User: The target is an Asp23/Gls24 family envelope stress response protein from an unclassified Spiroplasma, and the binder is a nanobody. Residues are counted straight along each chain as shown.
Target sequence: MKLIDVDKIAHIIKQVVSITPGVVAFAYSRENKENEDAIALEKDITPAIDVKKIEPNHYGVKIHIISSIHTNIFEVLQEVQHRVKYELEKQMEFDSNFKIDICIDDLISE
Starting nanobody: EVQLVESGGGLVQAGGSLRLSCVASGITFGNYLTAWYRQPPGNERDWVATIIGSRTYYADSVKGRFTVSRDNAKNTLYLQMNSLEPEDTATYYCWDQYYNIWGQGTLVTVSS

Modelled complex:
Amino acid sequence: MKLIDVDKIAHIIKQVVSITPGVVAFAYSRENKENEDAIALEKDITPAIDVKKIEPNHYGVKIHIISSIHTNIFEVLQEVQHRVKYELEKQMEFDSNFKIDICIDDLISE
Amino acid sequence: EVQLVESGGGLVQAGGSLRLSCVASGITFGNYLTAWYRQPPGNERDWVATIIGSRTYYADSVKGRFTVSRDNAKNTLYLQMNSLEPEDTATYYCWDQYYNIWGQGTLVTVSS
């Protein structure tokens, strides 16, 4: 039985997302927070990532980010989802399927 | 079962006003990012306005004329459109980012 390596997942996500136009930072997520500014993560981005097993070889990954204010937020999200899904499945030798959900915790002007 | 339903579109003369509504069912808006987009006839879908928590953001073309708001007690997102221009003619869509769902759209036609 193959165990999922959360640290490997986080490393791949950091590499892919850091080069995606429109993404400013990963965000510290507190599921019950209301009306608080998101906290940008600089070094360890693991707190921005929630991995859940849906079924054998099928994982849900939720990623919290801070995005820039620009006209194509929907396109930025699609790009992140496509790239992360592809890289995770590729580096896991296509033995696992991933569902990627992005949560925008804050927007900033740059 | 989970859906967003826009309403309030119609025909209006330039300089007029409309208020669009987007009612959510099966989910709650809460403080999540929700947005209005529009698709002019024969063109791609363009961003109009976003609300996240209590903060609002607008495309340059609508700043000062449009106001987005959310009434969580009614689970409804609003777009107040003032000083309408013919180039505002489009189908307006409501988008919830957290659940990644769209409404079916409501048509706004601004005549000169």
């Amino acid at each position: 039985m193959k165990l999922i390596d959360v640290d490997k997942i986080a490393h791949i996500i950091k590499q892919v997302v850091s080069i995606t136009p429109g993404v400013v930072a990963f965000a510290y997520s507190r599921e019950n927070k209301e009306n608080e500014d998101a906290i940008a993560l600089e070094k360890d981005i693991t707190p921005a990532i929630d991995v859940k097993k849906i079924e054998p070889n099928h994982y849900g990954v939720k990623i919290h980010i801070i995005s820039s204010i620009h006209t194509n937020i929907f396109e930025v999200l699609q790009e992140v989802q496509h790239r992360v899904k592809y890289e995770l499945e590729k580096q896991m030798e296509f033995d696992s399927n991933f569902k990627i959900d992005i949560c925008i915790d804050d927007l900033i002007s740059e | 079962e989970v859906q967003l339903v826009e309403s309030g579109g119609g025909l209006v003369q330039a300089g007029g006003s409309l208020r669009l509504s987007c009612v959510a069912s099966g989910i709650t808006f809460g403080n999540y990012l929700t947005a209005w987009y529009r698709q002019p006839p024969g063109n791609e879908r363009d961003w109009v306005a976003t609300i996240i928590g209590s903060r609002t953001y607008y495309a340059d073309s609508v700043k000062g004329r449009f106001t987005v708001s959310r009434d969580n007690a009614k689970n409804t997102l609003y777009l107040q459109m003032n000083s309408l221009e013919p180039e505002d003619t489009a189908t307006y869509y409501c988008w919830d980012q957290y659940y990644n769902i769209w409404g079916q759209g409501t048509l706004v036609t601004v005549s000169s």
Every verdict on binding here is a prediction resting on a modelled interface; the structures are computed too, and nothing has been measured.

The first variant is Ile52Lys, in CDR2. Ile52 packs against the target's Ile104 and Asp105. Does the variant still hold onto the target as well as before?

Expert: No, it is predicted to hold on less well, so the starting design stays the current lead. Lys52 still lies against the target's Asp105 and its side chain hydrogen-bonds to that residue's backbone, but contact with Ile104 is gone. Tyr57 of the binder also loses its hydrogen bond to the backbone of the target's Leu107. The likely reason is that a charged chain replaces a greasy one beside a greasy target residue.

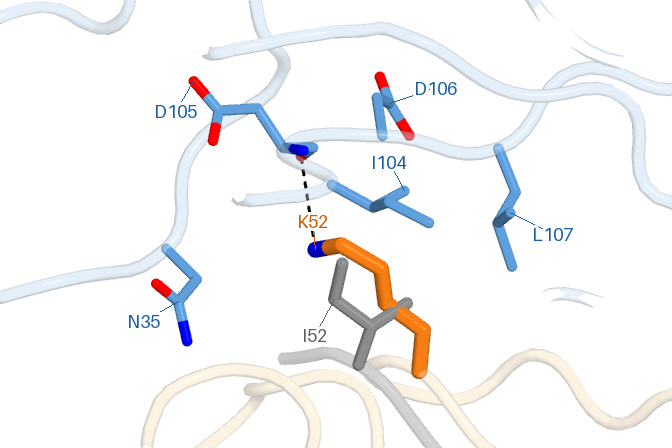
Close-up of Ile52Lys, with the old side chain gray, the new one orange and the target's Asn35, Ile104, Asp105, Asp106 and Leu107 blue. Throughout, dashed lines are the polar contacts of just the one model drawn; a bond that most other predictions lack is treated as absent in the text.

User: Next, Asn31Asp + Leu33Met + Asn100Asp. In CDR1, Asn31 sits lightly beside the target's Glu34 and Asn35, while Leu33 packs on Ile104 and Leu107. In CDR3, Asn100 just reaches Phe74. Imagine a binder that differs from the current lead only by these swaps. How would its affinity compare?

Expert: Far lower, by prediction, and the lead is unchanged. The model finds no placement it can trust, so there are no new contacts to read. One plausible contributor is Asp31, which would bring a negative charge towards the target's Glu34, but the three swaps can't be separated.

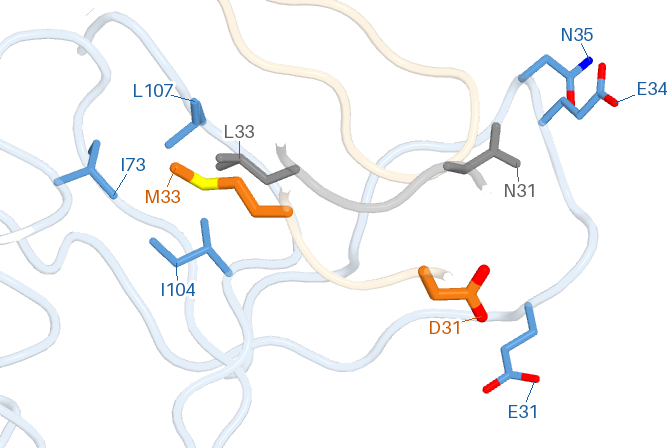
Close-up of Leu33Met and Asn31Asp beside the target's Glu31, Glu34, Asn35, Ile73, Ile104 and Leu107.

User: Now two CDR3 swaps, Trp95Arg + Gln97Gly. Trp95 packs on the target's Ile73 and Phe74. Gln97 packs on Leu77 and Ile104, and its side chain hydrogen-bonds to the backbone of Ile102 and Ile104. Does this pair favour binding or disfavour it?

Expert: It disfavours it strongly, according to the prediction, and the lead stays put. The variant has no reliable modelled pose. Arg95 swaps an aromatic surface for a charge next to two greasy target residues, and Gly97 has no side chain to hydrogen-bond with. Either loss could plausibly matter; this variant can't say which matters more.

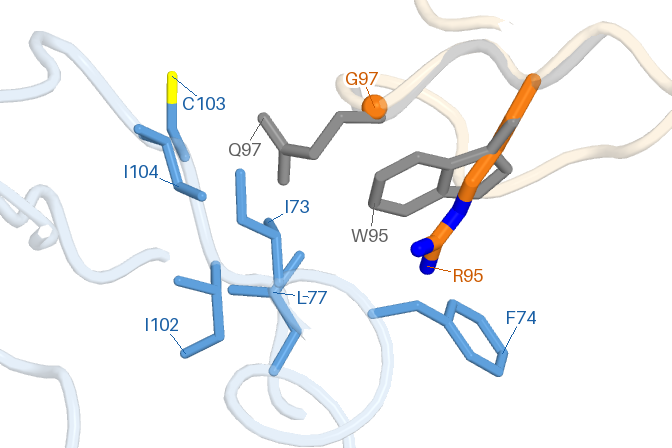
Close-up of Gln97Gly and Trp95Arg, the variant laid onto the earlier design's pose, with the target's Ile73, Phe74, Leu77, Ile102, Cys103 and Ile104.

User: Take position 97 alone, then: Gln97Leu, replacing the same packing and the same two hydrogen bonds. How would binding shift if the binder took on this swap?

Expert: It would probably weaken a great deal, and the lead doesn't change. Again the model commits to no pose. Since this is the only swap, the predicted loss belongs to it. Leu is similar in bulk to Gln but can't hydrogen-bond through its side chain, so the polar links to the target's strand probably matter more here than greasy contact.

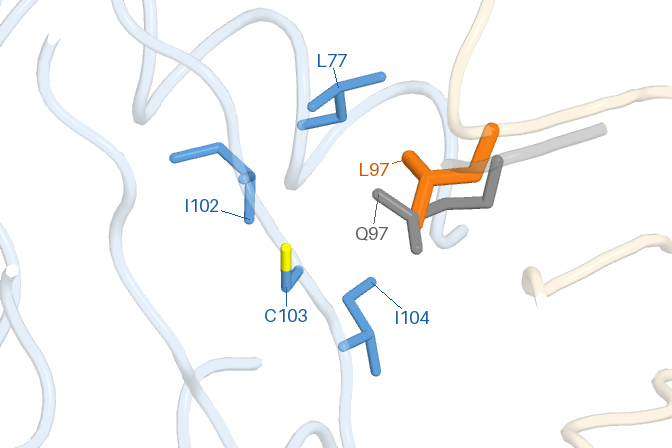
Close-up of Gln97Leu at the target's Leu77, Ile102, Cys103 and Ile104.

User: The next variant is Tyr57Met + Tyr98Pro. Tyr57, in CDR2, packs on the target's Ile69 and Leu107 and hydrogen-bonds to the backbone of Leu107. Tyr98, in CDR3, packs on Cys103. Does it still hold onto the target as well as before?

Expert: Yes, and better, by prediction. Both swaps carry forward, so the current lead now has Met57 and Pro98. Met57 packs on the target's His70 and Leu107, and Pro98 keeps the contact with Cys103. Elsewhere, the binder's Tyr37 gains a hydrogen bond to Asn72 and packs on Phe74, while Arg55 gives up a salt bridge with Asp37 and gains a hydrogen bond to the backbone of Leu107. The gain may come from this resettling, but the contacts don't show which swap drives it.

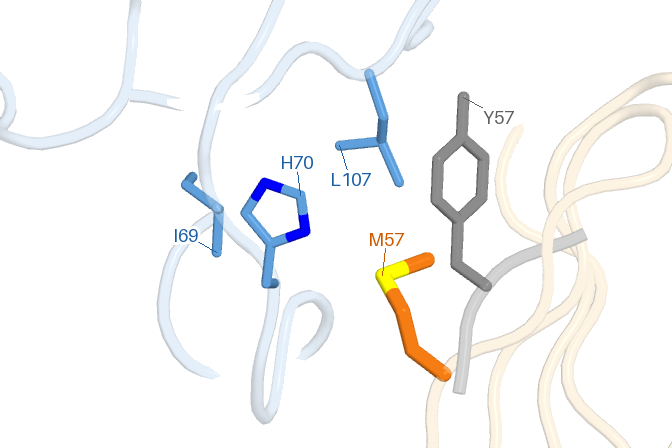
Close-up of Tyr57Met with the target's Ile69, His70 and Leu107.

User: From that lead, Ile52Val + Arg55Tyr, both in CDR2. Ile52 now packs on the target's Ile104, Asp106 and Leu107, and Arg55 hydrogen-bonds to the backbone of Leu107. Imagine a binder that differs from the lead only by these two. How would its affinity compare?

Expert: Much lower, the prediction says, so the lead stands. No dependable pose comes out. Tyr55 lacks Arg's positive charge in a region with acidic target residues such as Asp106, which is a reasonable suspect. Val52 is only a little smaller than Ile, but its share of the loss is unknown.

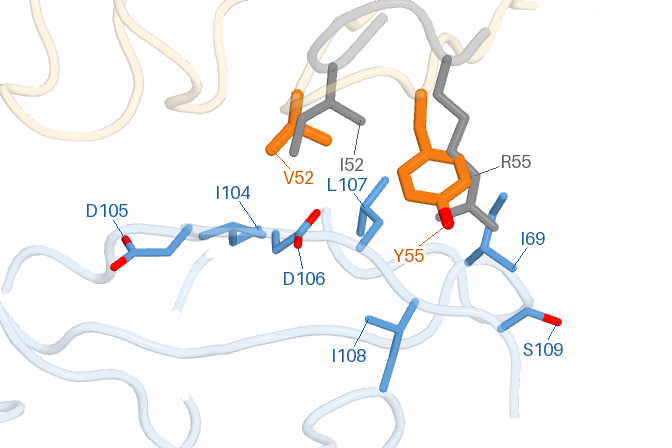
Close-up of Ile52Val and Arg55Tyr near the target's Ile69, Ile104, Asp105, Asp106, Leu107, Ile108 and Ser109.

User: Then Tyr32Val + Gln97Ala + Pro98Trp. Tyr32, in CDR1, only grazes the target's Lys33. Gln97 packs on Leu77, Cys103 and Ile104 and keeps its two backbone hydrogen bonds, and Pro98 packs on Cys103. Does this favour binding or disfavour it?

Expert: It is predicted to disfavour it, and the lead is kept. Trp98 actually spreads over the target's Lys33, Lys62, His64 and Cys103, with a hydrogen bond from its own backbone to Lys62, and Val32 packs on Lys33. But Ala97 is left just grazing Ile102 and Cys103, and Tyr37 loses its bond to Asn72. Extra surface contact probably doesn't make up for the missing polar links.

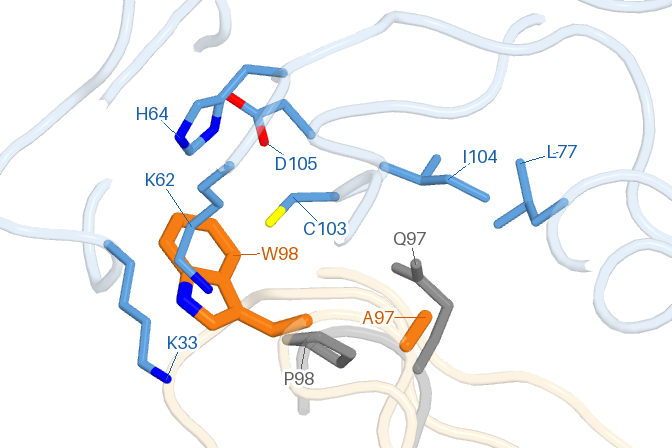
Close-up of Pro98Trp and Gln97Ala with the target's Lys33, Lys62, His64, Leu77, Cys103, Ile104 and Asp105.

User: Consider Asn31Arg + Ile52Val + Arg55Leu. Asn31 lightly touches the target's Glu34, Ile52 packs on Ile104, Asp106 and Leu107, and Arg55 hydrogen-bonds to the backbone of Leu107. How would binding shift?

Expert: It would likely weaken severely, leaving the lead as it was. The modelled complex is too uncertain to give contacts. Arg31 would put a positive charge near the target's Glu34, yet that doesn't rescue the variant. Losing the charge at position 55 is a possible cause, though not an isolated one.

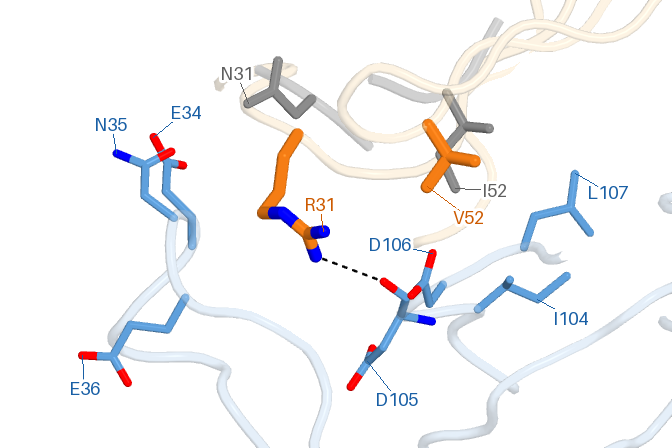
Close-up of Asn31Arg and Ile52Val with the target's Glu34, Asn35, Glu36, Ile104, Asp105, Asp106 and Leu107.

User: Asn31His + Trp95Val comes next. Asn31 again has its light touch on the target's Glu34, and Trp95 packs on Ile73 and Phe74. Does the variant hold on as well as before?

Expert: No, it is expected to hold on far less well, and the lead remains. There is no pose worth interpreting. Val95 offers much less surface than Trp and no aromatic ring to set against the target's Phe74, which may explain much of the drop, with His31 as the confounder.

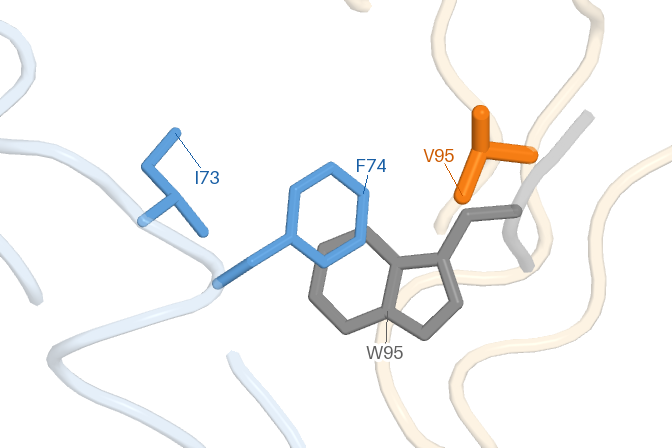
Close-up of Trp95Val with the target's Ile73 and Phe74.

User: What about Leu33Ile + Arg55His + Trp95Leu? Leu33 packs on the target's Ile73, Ile104 and Leu107, Arg55 hydrogen-bonds to the backbone of Leu107, and Trp95 covers Ile73 and Phe74. Imagine only these differences from the lead. How would affinity compare?

Expert: Far lower in the prediction, so nothing is carried forward. The model can't place this binder with confidence. Leu95 is greasy but, like Val, smaller than Trp and not aromatic, so lost cover over the target's helix is a fair guess. The other two swaps may also contribute.

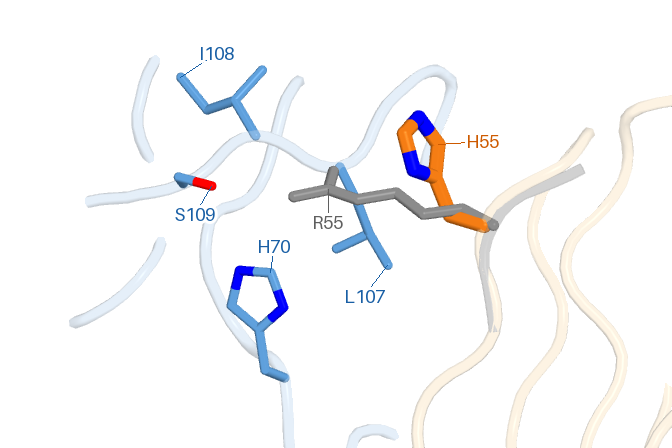
Close-up of Arg55His, the variant laid onto the earlier design's pose, with the target's His70, Leu107, Ile108 and Ser109.

User: Next, Arg55Leu + Gln97Met + Pro98Phe. Arg55 has its hydrogen bond to the backbone of the target's Leu107, Gln97 has its packing and its bonds to Ile102 and Ile104, and Pro98 packs on Cys103. Does this favour binding or disfavour it?

Expert: It strongly disfavours it, by prediction, and the lead holds. Once more no firm pose emerges. Leu55 and Met97 both replace polar side chains with greasy ones, so the binder probably loses hydrogen bonds to the target's strand. Phe98 can't be judged separately.

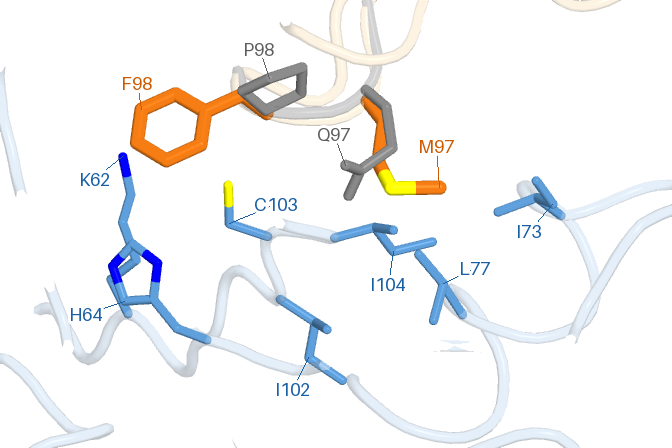
Close-up of Gln97Met and Pro98Phe, the variant laid onto the earlier design's pose, with the target's Lys62, His64, Ile73, Leu77, Ile102, Cys103 and Ile104.

User: Now Leu33Phe + Thr34Met + Met57Phe. Leu33 packs on the target's Ile73, Ile104 and Leu107, Thr34 has no steady contact with the target, and Met57 packs on His70 and Leu107. How would binding shift?

Expert: It would probably not shift, so the lead is retained. Phe33 touches the same three target residues, Met34 still has no steady contact, and Phe57 packs on Ile69 and Leu107. The whole pose moves: Trp47 and Thr50 of the binder pick up greasy contacts, while Tyr37 loses hydrogen bonds. Gains and losses may roughly cancel.

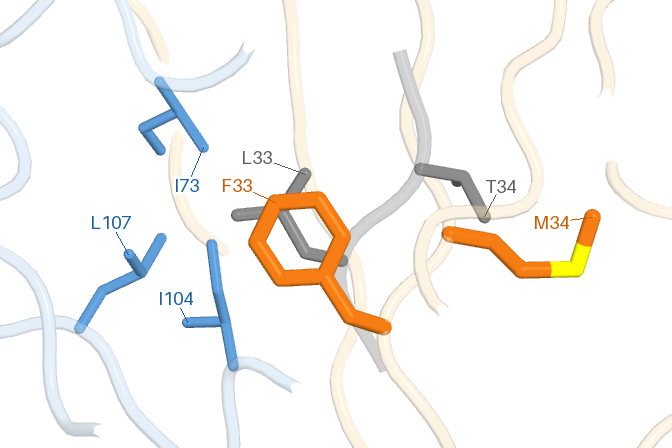
Close-up of Leu33Phe and Thr34Met with the target's Ile73, Ile104 and Leu107.

User: Try Leu33Pro + Arg55Lys + Gln97Pro. The old residues are Leu33 on the target's Ile73, Ile104 and Leu107, Arg55 bonded to the backbone of Leu107, and Gln97 with its packing and paired backbone bonds. Does it still hold on as well?

Expert: No, the prediction is a large loss, and the lead stays. The pose can't be relied on. Pro97 has no polar side chain to replace Gln's hydrogen bonds, and proline also stiffens the chain, so either proline could hurt. Lys55 keeps the positive charge, but its own effect is hidden.

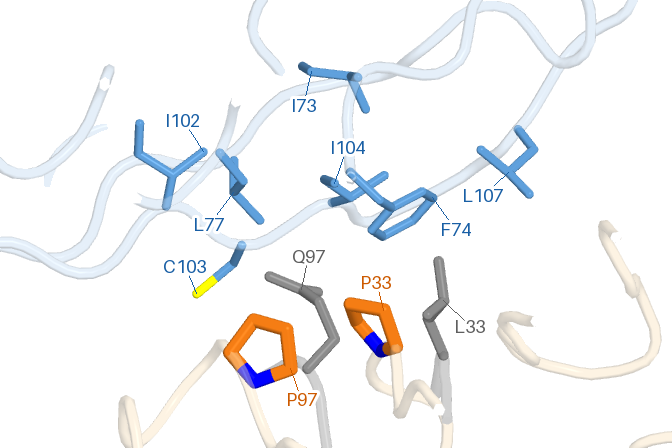
Close-up of Gln97Pro and Leu33Pro with the target's Ile73, Phe74, Leu77, Ile102, Cys103, Ile104 and Leu107.

User: Position 97 alone again: Gln97Asn. Gln97 packs on the target's Leu77, Cys103 and Ile104 and hydrogen-bonds to the backbone of Ile102 and Ile104. Imagine that as the only difference from the lead. How would affinity compare?

Expert: Higher, by prediction, and Asn97 joins Met57 and Pro98 in the current lead. Asn97 keeps both hydrogen bonds to the target's backbone but gives up the packing. The shorter side chain carries the same amide group, so the polar links seem to be what counts; why the shorter reach scores as an improvement isn't clear from the contacts.

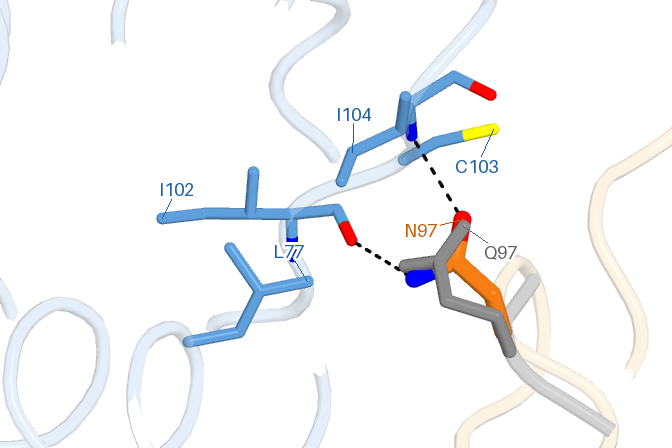
Close-up of Gln97Asn with the target's Leu77, Ile102, Cys103 and Ile104.

User: From there, Met57Gln + Asn97Leu + Pro98Trp. Met57 packs on the target's His70 and Leu107, Asn97 holds the two backbone bonds, and Pro98 packs on Cys103 while its own backbone bonds to Lys62. Does this favour binding or disfavour it?

Expert: It is predicted to disfavour it heavily, and the lead is unchanged. No settled pose is available. Leu97 again removes the amide that reaches the target's backbone, which is a likely contributor, though Gln57 and Trp98 change at the same time.

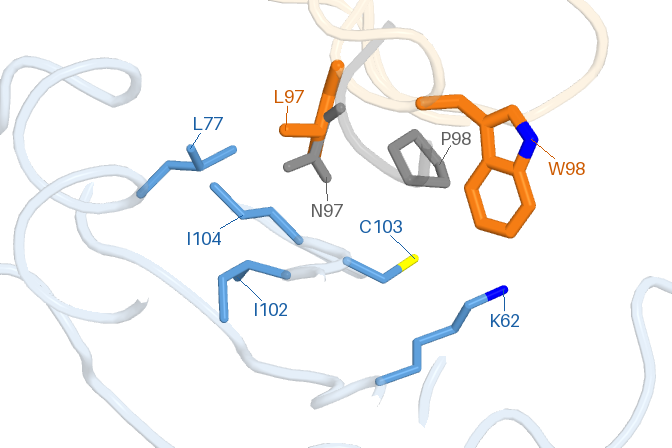
Close-up of Asn97Leu and Pro98Trp with the target's Lys62, Leu77, Ile102, Cys103 and Ile104.

User: Consider Thr34Asn + Met57Tyr + Pro98Tyr. Thr34 has no steady target contact, Met57 packs on the target's His70 and Leu107, and Pro98 has Cys103 plus its backbone bond to Lys62. How would binding shift?

Expert: It would probably strengthen, and all three swaps enter the current lead. Tyr57 packs on the same two target residues. Tyr98 keeps the backbone bond to Lys62 and now packs on Lys62 as well as Cys103. Asn34 still has no steady contact. In CDR1, Asn31 gains a backbone hydrogen bond to the target's Asn32 and Tyr32 packs on that residue, while Arg55 loses its bond to Leu107. The broader contact from Tyr98 may help, but credit can't be divided.

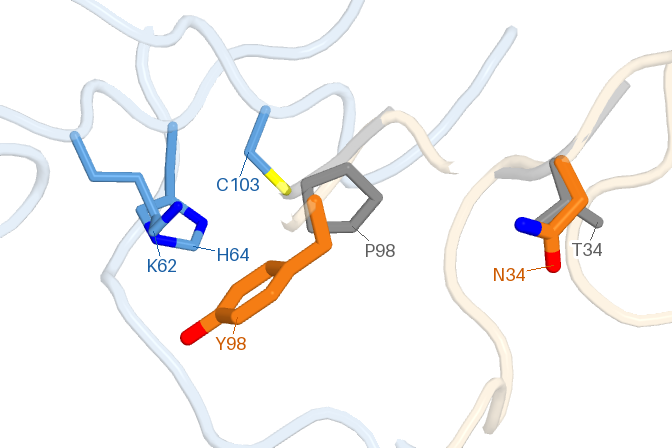
Close-up of Pro98Tyr and Thr34Asn with the target's Lys62, His64 and Cys103.

User: Now Asn31Val + Trp95Leu + Tyr98Gln. Asn31 hydrogen-bonds to the target's Asn32 through its backbone and to Asn35 through its side chain. Trp95 packs on Ile73 and Phe74, and Tyr98 on Lys62 and Cys103. Does the variant hold on as well as before?

Expert: No, far less well in the prediction, so the lead stands. Val31 packs on the target's Glu34 instead, Leu95 keeps only Phe74, and Gln98 has just a slight touch on Lys62 and Asp101. The pose shifts, and the binder's Glu44 ends up near the target's Glu75, two like charges. Reduced aromatic cover at 95 and 98 is a likely part of the loss.

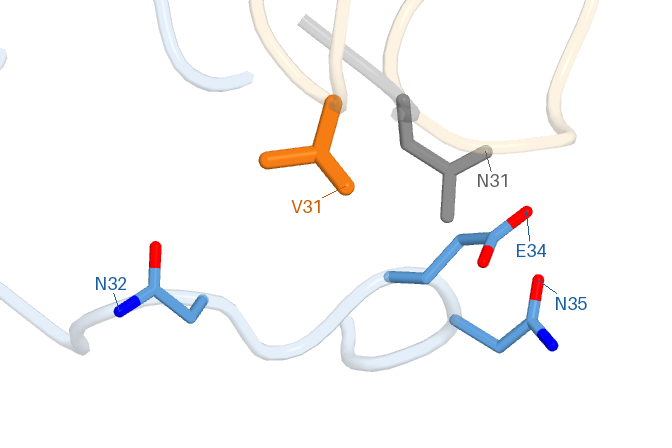
Close-up of Asn31Val with the target's Asn32, Glu34 and Asn35.

User: And Tyr57Phe + Asn97Gln? Tyr57 packs on the target's His70 and Leu107, and Asn97 hydrogen-bonds to the backbone of Ile102 and Ile104. Imagine only these differences. How would affinity compare?

Expert: Much lower, by prediction, and the lead is kept. Gln97 retains both hydrogen bonds and even packs on the target's Ile104, while Phe57 packs on Ile69 and Leu107. The pose shifts, though, and Tyr32 and Tyr37 lose contacts with Asn32, Asn72 and the backbone of Ile73. The local contacts at 57 and 97 don't explain so large a drop.

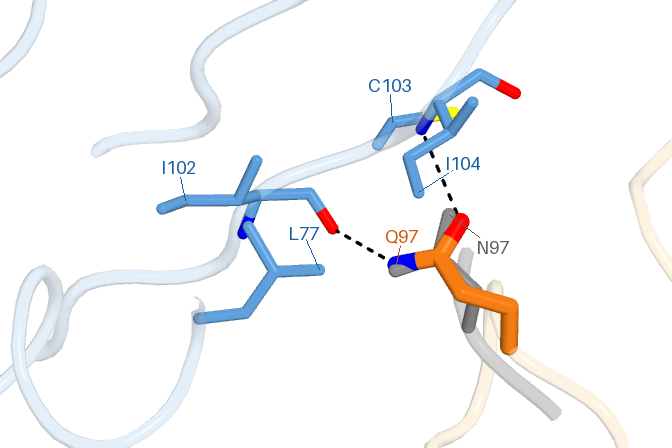
Close-up of Asn97Gln with the target's Leu77, Ile102, Cys103 and Ile104.

User: Which design is best overall, and how does it differ from the start?

Expert: The best is the lead that gained Asn34, Tyr57 and Tyr98. Because positions 57 and 98 are back to their original Tyr, it differs from the start only by Thr34Asn and Gln97Asn. It is predicted to bind far better than the starting design.
Final nanobody: EVQLVESGGGLVQAGGSLRLSCVASGITFGNYLNAWYRQPPGNERDWVATIIGSRTYYADSVKGRFTVSRDNAKNTLYLQMNSLEPEDTATYYCWDNYYNIWGQGTLVTVSS

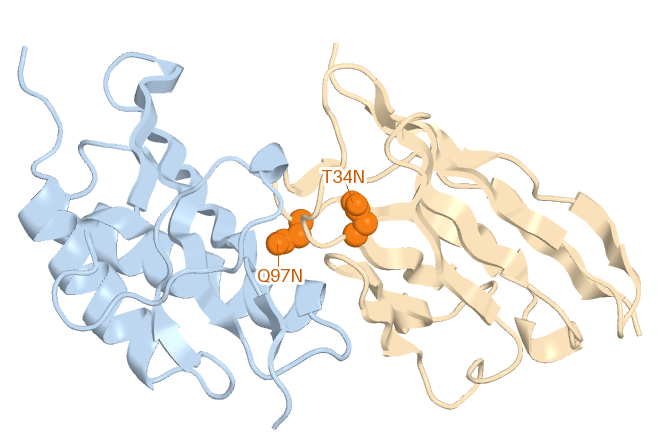
The whole final complex, with the target pale blue, the binder pale orange and the side chains that differ from the start shown as orange spheres.

User: So what does this target want from a binder?

Expert: The predictions favor a side-chain amide at 97, bonded to the backbone of the target's Ile102 and Ile104. Asn beats Gln in the one direct comparison, and Leu alone is very costly; Gly, Ala, Met and Pro appear only in losing combinations.

Around that polar link, the target wants greasy and aromatic cover. Trp95 suits Ile73 and Phe74, and every variant replacing it does much worse, though always with other swaps. Ile52 suits Ile104 and Leu107: Lys is worse on its own, and Val appears only in poor combinations. At 33, Leu is the safe choice, with Phe tolerated in one combination.

Arg55 is worth keeping near the acidic Asp106, with which it forms a salt bridge in the final model. Its replacements all fail in company, even Lys, so the need for Arg itself is likely but unproven. Asn31 also looks worth keeping, for its bonds to Asn32 and Asn35, with the same caution.

Positions 57 and 98 depend on their surroundings. Tyr at both serves the final design, yet Met57 with Pro98 improved the original one. Trp98 gains contacts without a predicted benefit, a reminder that more touching isn't always better. What the predictions warn against most clearly is a greasy residue at 97 or a charge at 52.